User: The target is a lipocalin-like domain-containing protein from Flavobacterium branchiophilum.

Target sequence: MTFKNLFLIGLGMLFFSCTPSKPIEEAKINGYWEIQNVVLPDGSEKGYKVNESIDYFEIKNHKGFRKKVHPQLDGSYLVSDDFEDVKVIQQSGKSYLVYPKTKDTVKEEILQASEHFLVLKDAKGFEYQYNRQEPYSKK

Starting minibinder sequence: SEAARRARVEAVRPLGEALLRLIEEEIERLEREIAASGGGDEEAKIKARYFQRQYLRYSQKFADYLEDPEEHGLTPEDVEQMIAAFQAR

Co-folded model of the target and the binder:
Amino acid sequence: MTFKNLFLIGLGMLFFSCTPSKPIEEAKINGYWEIQNVVLPDGSEKGYKVNESIDYFEIKNHKGFRKKVHPQLDGSYLVSDDFEDVKVIQQSGKSYLVYPKTKDTVKEEILQASEHFLVLKDAKGFEYQYNRQEPYSKK
Amino acid sequence: SEAARRARVEAVRPLGEALLRLIEEEIERLEREIAASGGGDEEAKIKARYFQRQYLRYSQKFADYLEDPEEHGLTPEDVEQMIAAFQAR
Repeated sequence: MTFKNLFLIGLGMLFFSCTPSKPIEEAKINGYWEIQNVVLPDGSEKGYKVNESIDYFEIKNHKGFRKKVHPQLDGSYLVSDDFEDVKVIQQSGKSYLVYPKTKDTVKEEILQASEHFLVLKDAKGFEYQYNRQEPYSKK
Repeated sequence: SEAARRARVEAVRPLGEALLRLIEEEIERLEREIAASGGGDEEAKIKARYFQRQYLRYSQKFADYLEDPEEHGLTPEDVEQMIAAFQAR
């Protein structure tokens, strides 16, 4: 009796291991993002309520930039002079943002990129959690 | 001096309140516009969320200033320019 149950369990485990992980959609990285929370490597958290600046990504064909912008009272975004060149790469089934012109070529794993959430993890294990901010459209 | 600092704070406070009231009035106008559309006005929804974030940002900016004016270099003229920028939108 026990041998039949062991056989079925073993077979089921093999089939479940073939399920692929959900890929990162590069286009979902684009747009405006406000930092909401940072999870430190020890599991403690630092929350953010509001920020005077937010992040903007513009990536096409695996290359682009990230910059800080300041939402203005007239609905525009004041752009800082600080552009960071960025690349999107795939390594070992994971997706990364790579900043090739930084000292030591900073790299962040993309844990999530969705309609509302962006989650990035740096090499030190800090996890940055962003909410999408929709732009105020001028007509 | 302490008297000059206190006078500057008392000049900023009503200007900050006036700016926050203007932003709040725009949010209320947009909320009425959304309700009138039966919730179908996506542009008004986006604008309302944008100005709600701005209300929170400027509310925090004024709270930080009033708590520690020495740390935050805000002047009445700065807030007058913010009001002018909002009105020019």

All structures and binding effects here are computed predictions, with no experimental measurements behind them.

In the binder's second helix, R57 forms a salt bridge with target E34, packs against V50, N51 and P71, and hydrogen-bonds to the N51 backbone. What does R57N do?

Model: The mutant is far inferior by the score. N57 rests only against target E52, and binder Q60 leaves target V50, though binder R53 picks it up. Asparagine probably lacks both the reach and the charge to pair with E34.

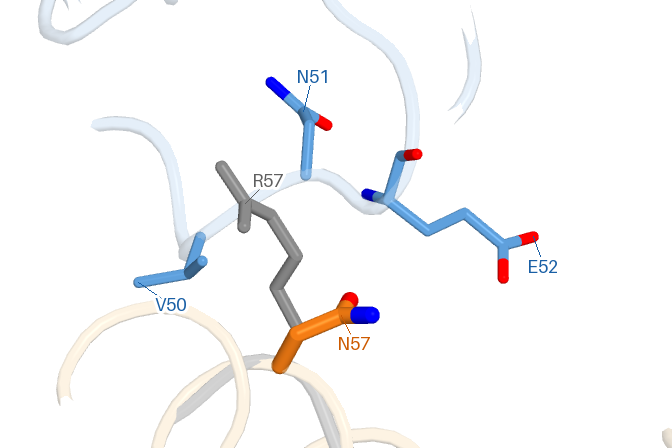
R57N near target V50, N51 and E52, with the old binder overlaid on the new pose, the old side chain gray, the new one orange and target residues blue. Each close-up shows one of several predicted models, with close polar atoms joined by dashes; a bond that most other predictions lack is treated as absent in the text.

User: And R57F, putting an aromatic ring in place of that same arginine?

Model: This also scores far below the template, which remains the starting design. The pose shifts, F57 lies against target E52, H70 and P71, and binder I23 and I46 lose their packing. Bulk apparently cannot replace the charge pair, even though binder R49 now bridges to target E34.

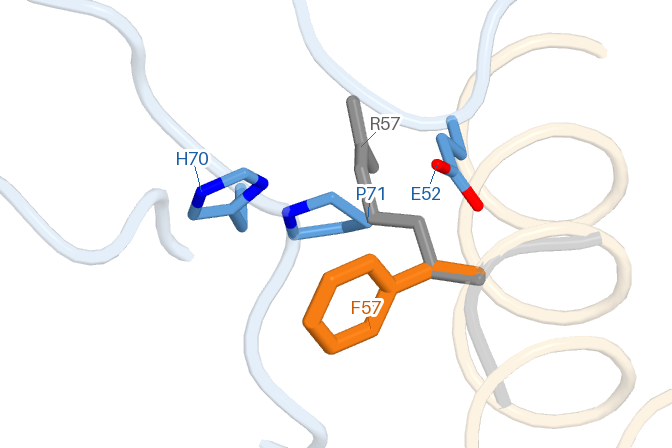
R57F with target E52, H70 and P71, the old binder overlaid on the new pose.

User: Binder A85, in the third helix, only grazes target D74. How does A85S fare?

Model: It is superior by the score and becomes the template. The serine hydroxyl hydrogen-bonds to the D74 backbone, and binder I46 gains packing on target Y136. A small polar group seems to turn a near miss into a useful contact.

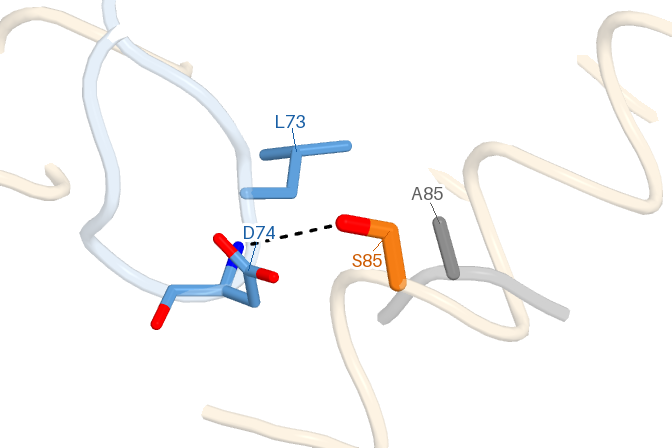
A85S beside target L73 and D74.

User: R6, in the binder's first helix, has no lasting contact with the target. What about R6A?

Model: The score puts it below the template. A6 makes no steady contact either, but binder S85 loses its hydrogen bond to target D74. Local contacts do not explain this; an effect on the fold or overall charge is possible.

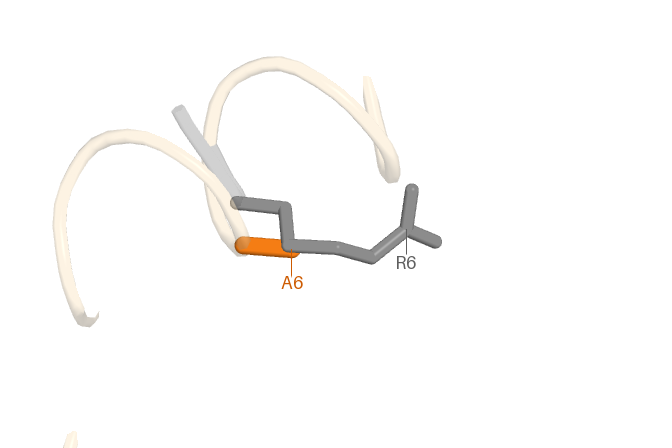
R6A, with no target residue close enough to draw.

User: The binder's last residue, R89, packs against target D74. What happens with R89M?

Model: The result is inferior by the score. M89 still touches D74, but the S85 hydrogen bond goes, as does binder Q54's packing on target L73. A positive charge near the aspartate may help seat this end of the binder.

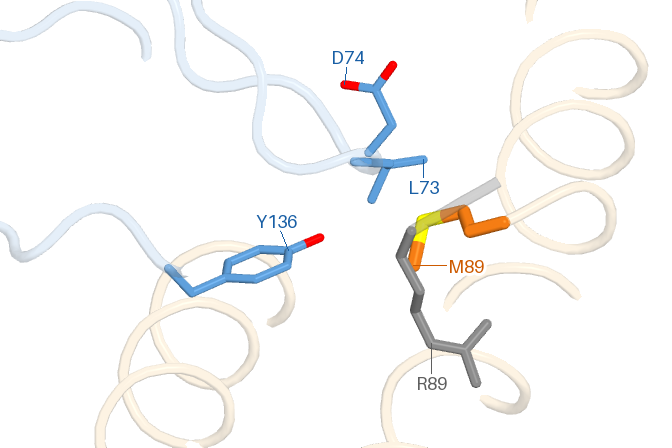
R89M near target L73, D74 and Y136.

User: Binder K47, in the second helix, lies against target Y136. How does K47E compare?

Model: By the score, it is far inferior. E47 keeps the packing and even hydrogen-bonds to Y136, yet the S85 bond and Q54's contact with target L73 disappear. The charge reversal may cost more than the new bond returns.

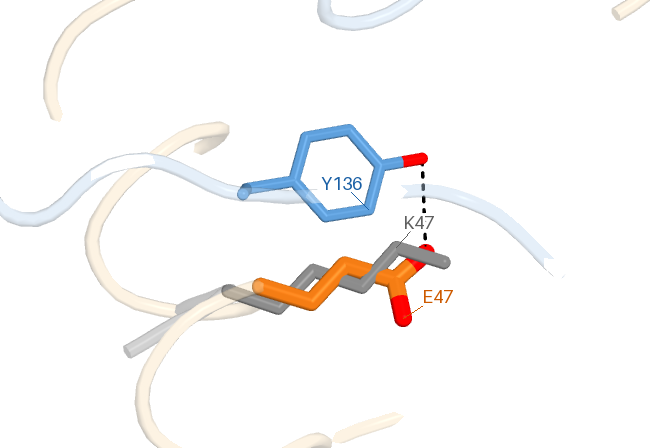
K47E beside target Y136.

User: Further along that helix, binder K61 forms a salt bridge with target E52. What does K61R give?

Model: An inferior score. R61 keeps the bridge and binder D64 gains one with target K49, but again the S85 bond and Q54's packing on target L73 are lost. The larger charged group might nudge the binder away from that loop.

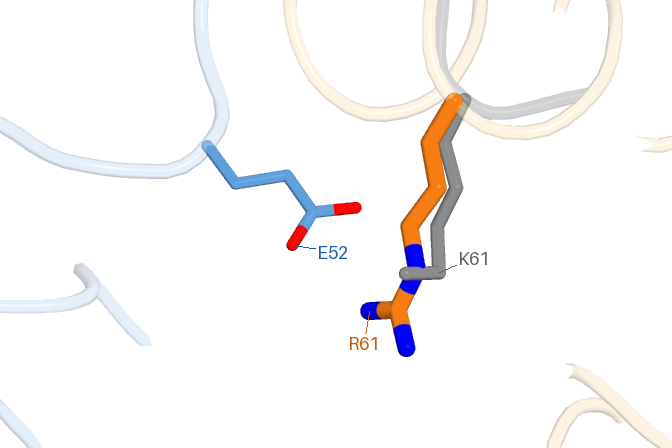
K61R beside target E52.

User: Back at binder R57, which pairs with target E34 and packs on V50, N51 and P71, what about R57M?

Model: It ranks as inferior to the template. M57 packs against target V50 and E52 without a salt bridge, and binder Q54 loses its packing on target P71 and its bond to the Q72 backbone. A long, flexible chain seems to replace only part of what arginine provides.

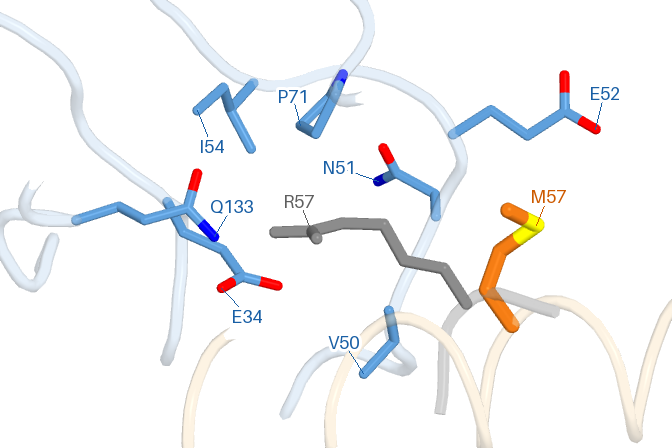
R57M among target E34, V50, N51, E52, I54, P71 and Q133.

User: I23, in the binder's first helix, packs against target L73. How does I23Y do?

Model: The score finds it far inferior. The prediction settles on no reliable binding pose, so new contacts cannot be assigned. Tyrosine may be too large for the hydrophobic pocket that receives L73.

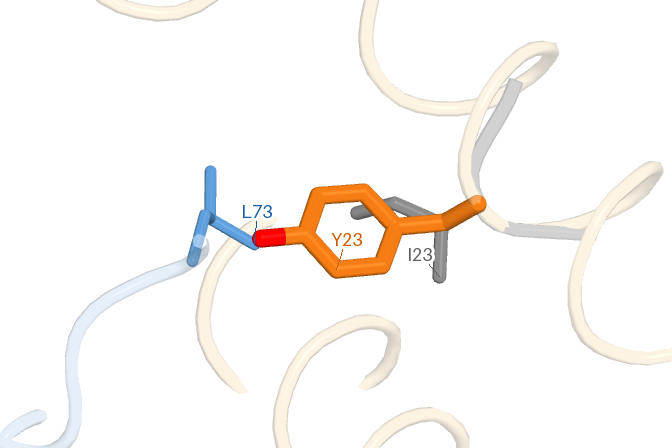
I23Y near target L73, with the mutant overlaid on the earlier design's pose.

User: Binder S85 hydrogen-bonds to the backbone of target D74. What is the effect of S85N?

Model: This mutant falls far short of the template's score. N85 merely brushes D74, and the bond is gone. The longer amide probably cannot sit where serine's hydroxyl does.

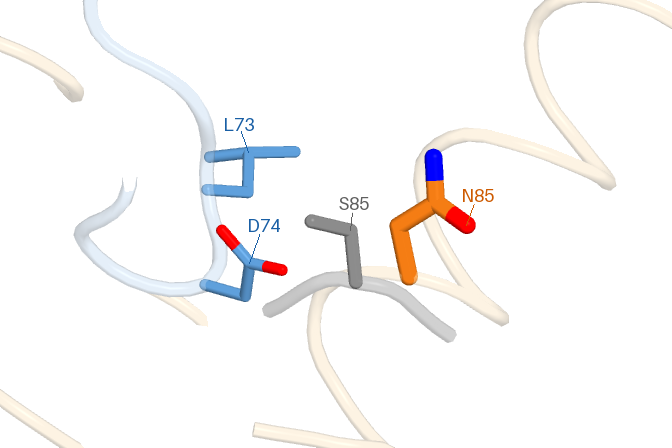
S85N beside target L73 and D74.

User: E43, in the binder's second helix, makes only glancing contact with target S137 and K139. And E43Q?

Model: The score rates it superior, so the template now carries both A85S and E43Q. Q43 just skims S137, while the backbone of binder A88 gains a hydrogen bond to target K138. The benefit looks indirect, perhaps from removing a negative charge, and contacts at position 43 do not account for it.

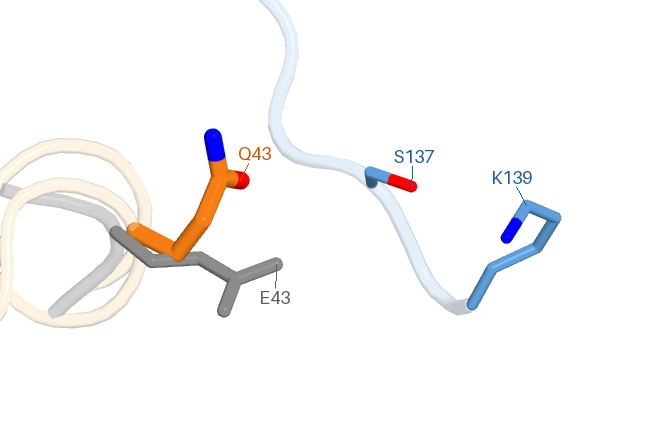
E43Q near target S137 and K139.

User: Binder Q54, in the second helix, hydrogen-bonds to the backbone of target P71 and Q72 and packs on P71 and L73. What does Q54F change?

Model: It comes out inferior by the score. F54 packs against P71, Q72 and L73, while binder R57 loses touch with P71. The ring cannot hydrogen-bond as the amide does, which likely leaves the loop's backbone unsatisfied.

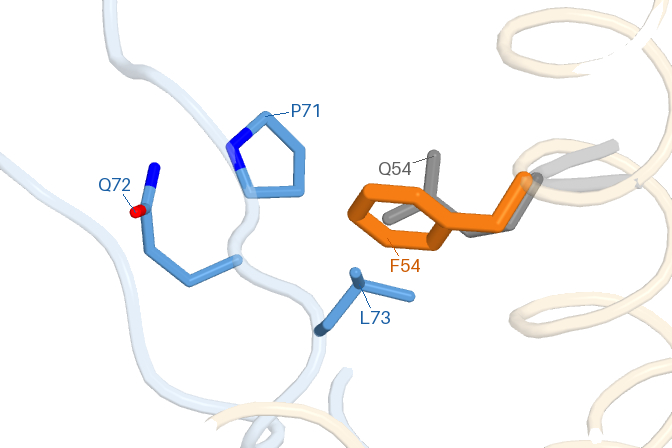
Q54F with target P71, Q72 and L73, the old binder overlaid on the new pose.

User: A4, in the binder's first helix, has no persistent target contact. How about A4E?

Model: The score is essentially unchanged, and the template stays. E4 also stays clear of the target, which probably explains why the charge is tolerated.

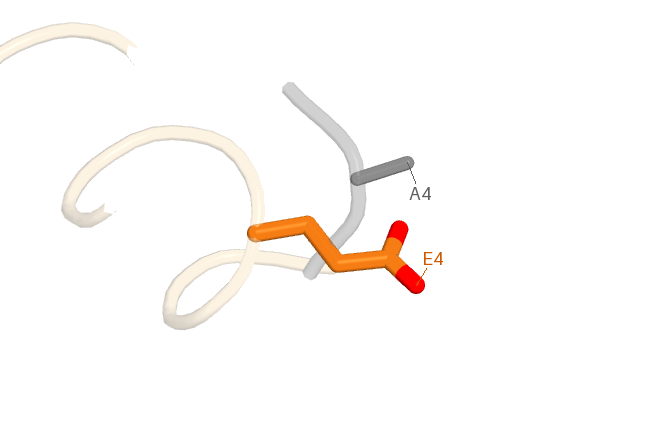
A4E, with no target residue near enough to show.

User: In the current template, binder R89 lightly touches target L73, D74, Y136 and K138. What comes of R89D?

Model: That substitution is inferior by the score. D89 only grazes D74, the hydrogen bonds from binder S85 and A88 vanish, and Q54 comes off target L73. Losing the positive charge and facing an aspartate with another may loosen the binder's tail.

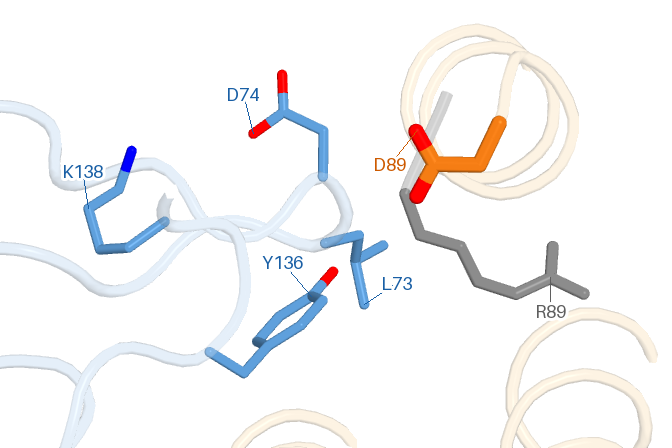
R89D near target L73, D74, Y136 and K138.

User: Binder L56, in the second helix, rests on target V50. What about L56M?

Model: It is about level with the template by the score and is not kept. M56 packs on target K49 as well as V50, and binder R53 gains a bond to the K49 backbone. Either hydrophobic chain seems adequate here.

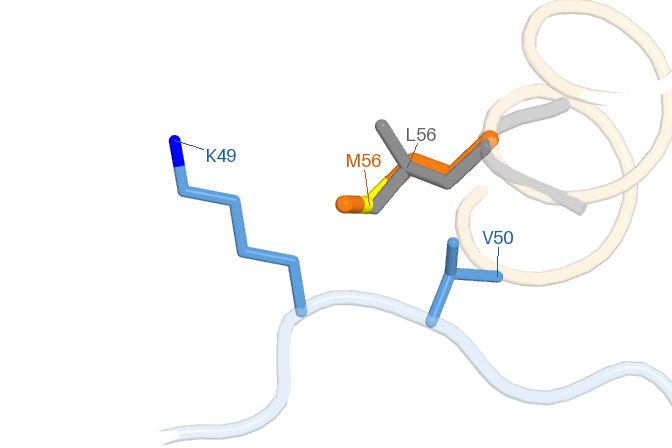
L56M beside target K49 and V50.

User: What if binder R89, with its light contacts around target D74 and Y136, is changed by R89Y?

Model: The mutant is far inferior by the score. Y89 packs on D74 and Y136, but the S85 and A88 hydrogen bonds break and binder F51 leaves target L73. The ring appears to gain packing at its neighbors' expense, and like methionine and aspartate it lacks arginine's positive charge.

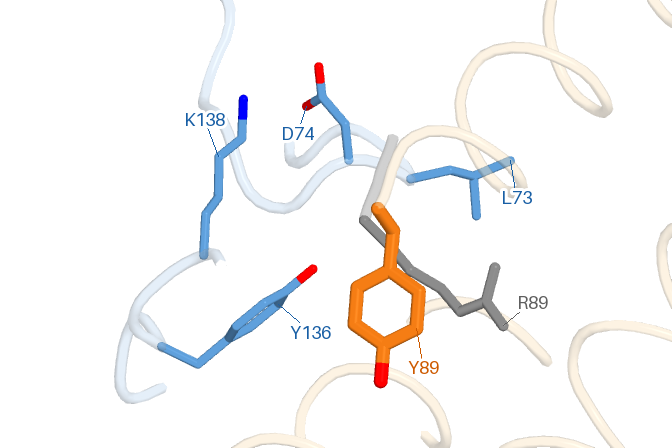
R89Y near target L73, D74, Y136 and K138.

User: Binder K47 still packs against target Y136. How does K47S fare?

Model: Its score is far inferior to the template's. S47 still touches Y136, but binder I46, Y50 and F51 lose packing on target Y136, Q133 and L73, respectively. Taken with K47E, this suggests that lysine's length or positive charge matters beyond simply touching the tyrosine.

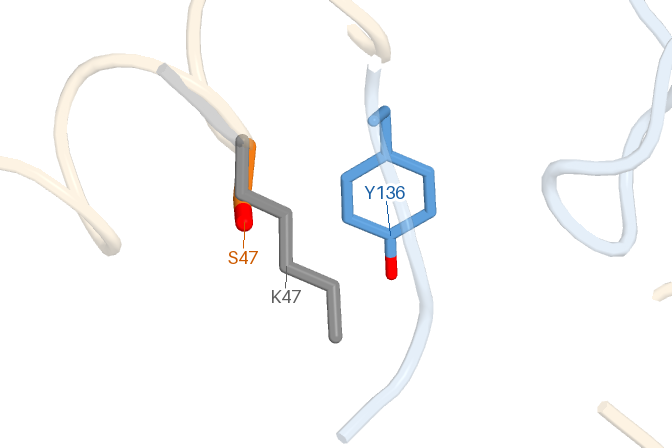
K47S beside target Y136.

User: Which design is best overall, and what does this target want from a binder?

Model: The best carries A85S and E43Q. It is far superior to the starting design by the score, and its interface is predicted with confidence.

Final sequence: SEAARRARVEAVRPLGEALLRLIEEEIERLEREIAASGGGDEQAKIKARYFQRQYLRYSQKFADYLEDPEEHGLTPEDVEQMIASFQAR

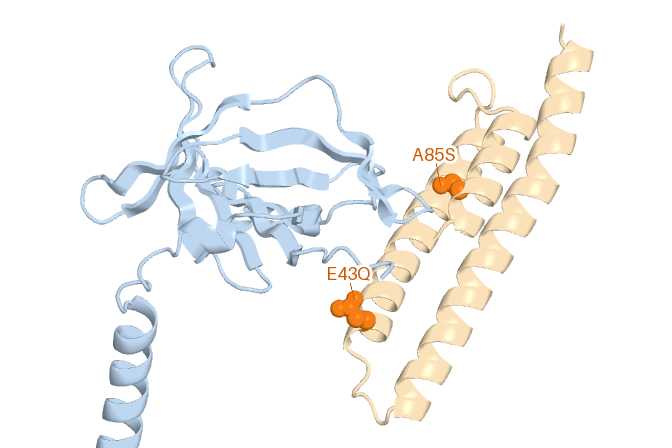
The final complex, with the target pale blue, the binder pale orange and the side chains that differ from the start as orange spheres.

The predictions favor a second helix that offers arginine at 57 to target E34, glutamine at 54 to the backbone of target P71 and Q72, and lysines at 47 and 61 to target Y136 and E52. Binder position 56 accepts leucine or methionine against target V50. Binder Y50, wedged among target P71, Y77 and Y136, and the salt bridges from binder R49 and R53 to target E134 and E34 also carry the modelled interface, though no substitution tests them.

Target L73 is held by binder L19, I23, F51, Y58 and F86, with compact isoleucine preferred to tyrosine at 23. Nearby, the predictions favor a small hydroxyl at binder position 85 for the target D74 backbone and arginine at 89. They also prefer neutral glutamine to glutamate at 43.

They disfavor aromatic rings at binder positions 23, 54, 57 and 89, and removing the positive residues at 47, 57, 89 or even the noncontacting position 6. An added contact is not expected to help when it disturbs the binder's hold on the target loop from P71 to D74.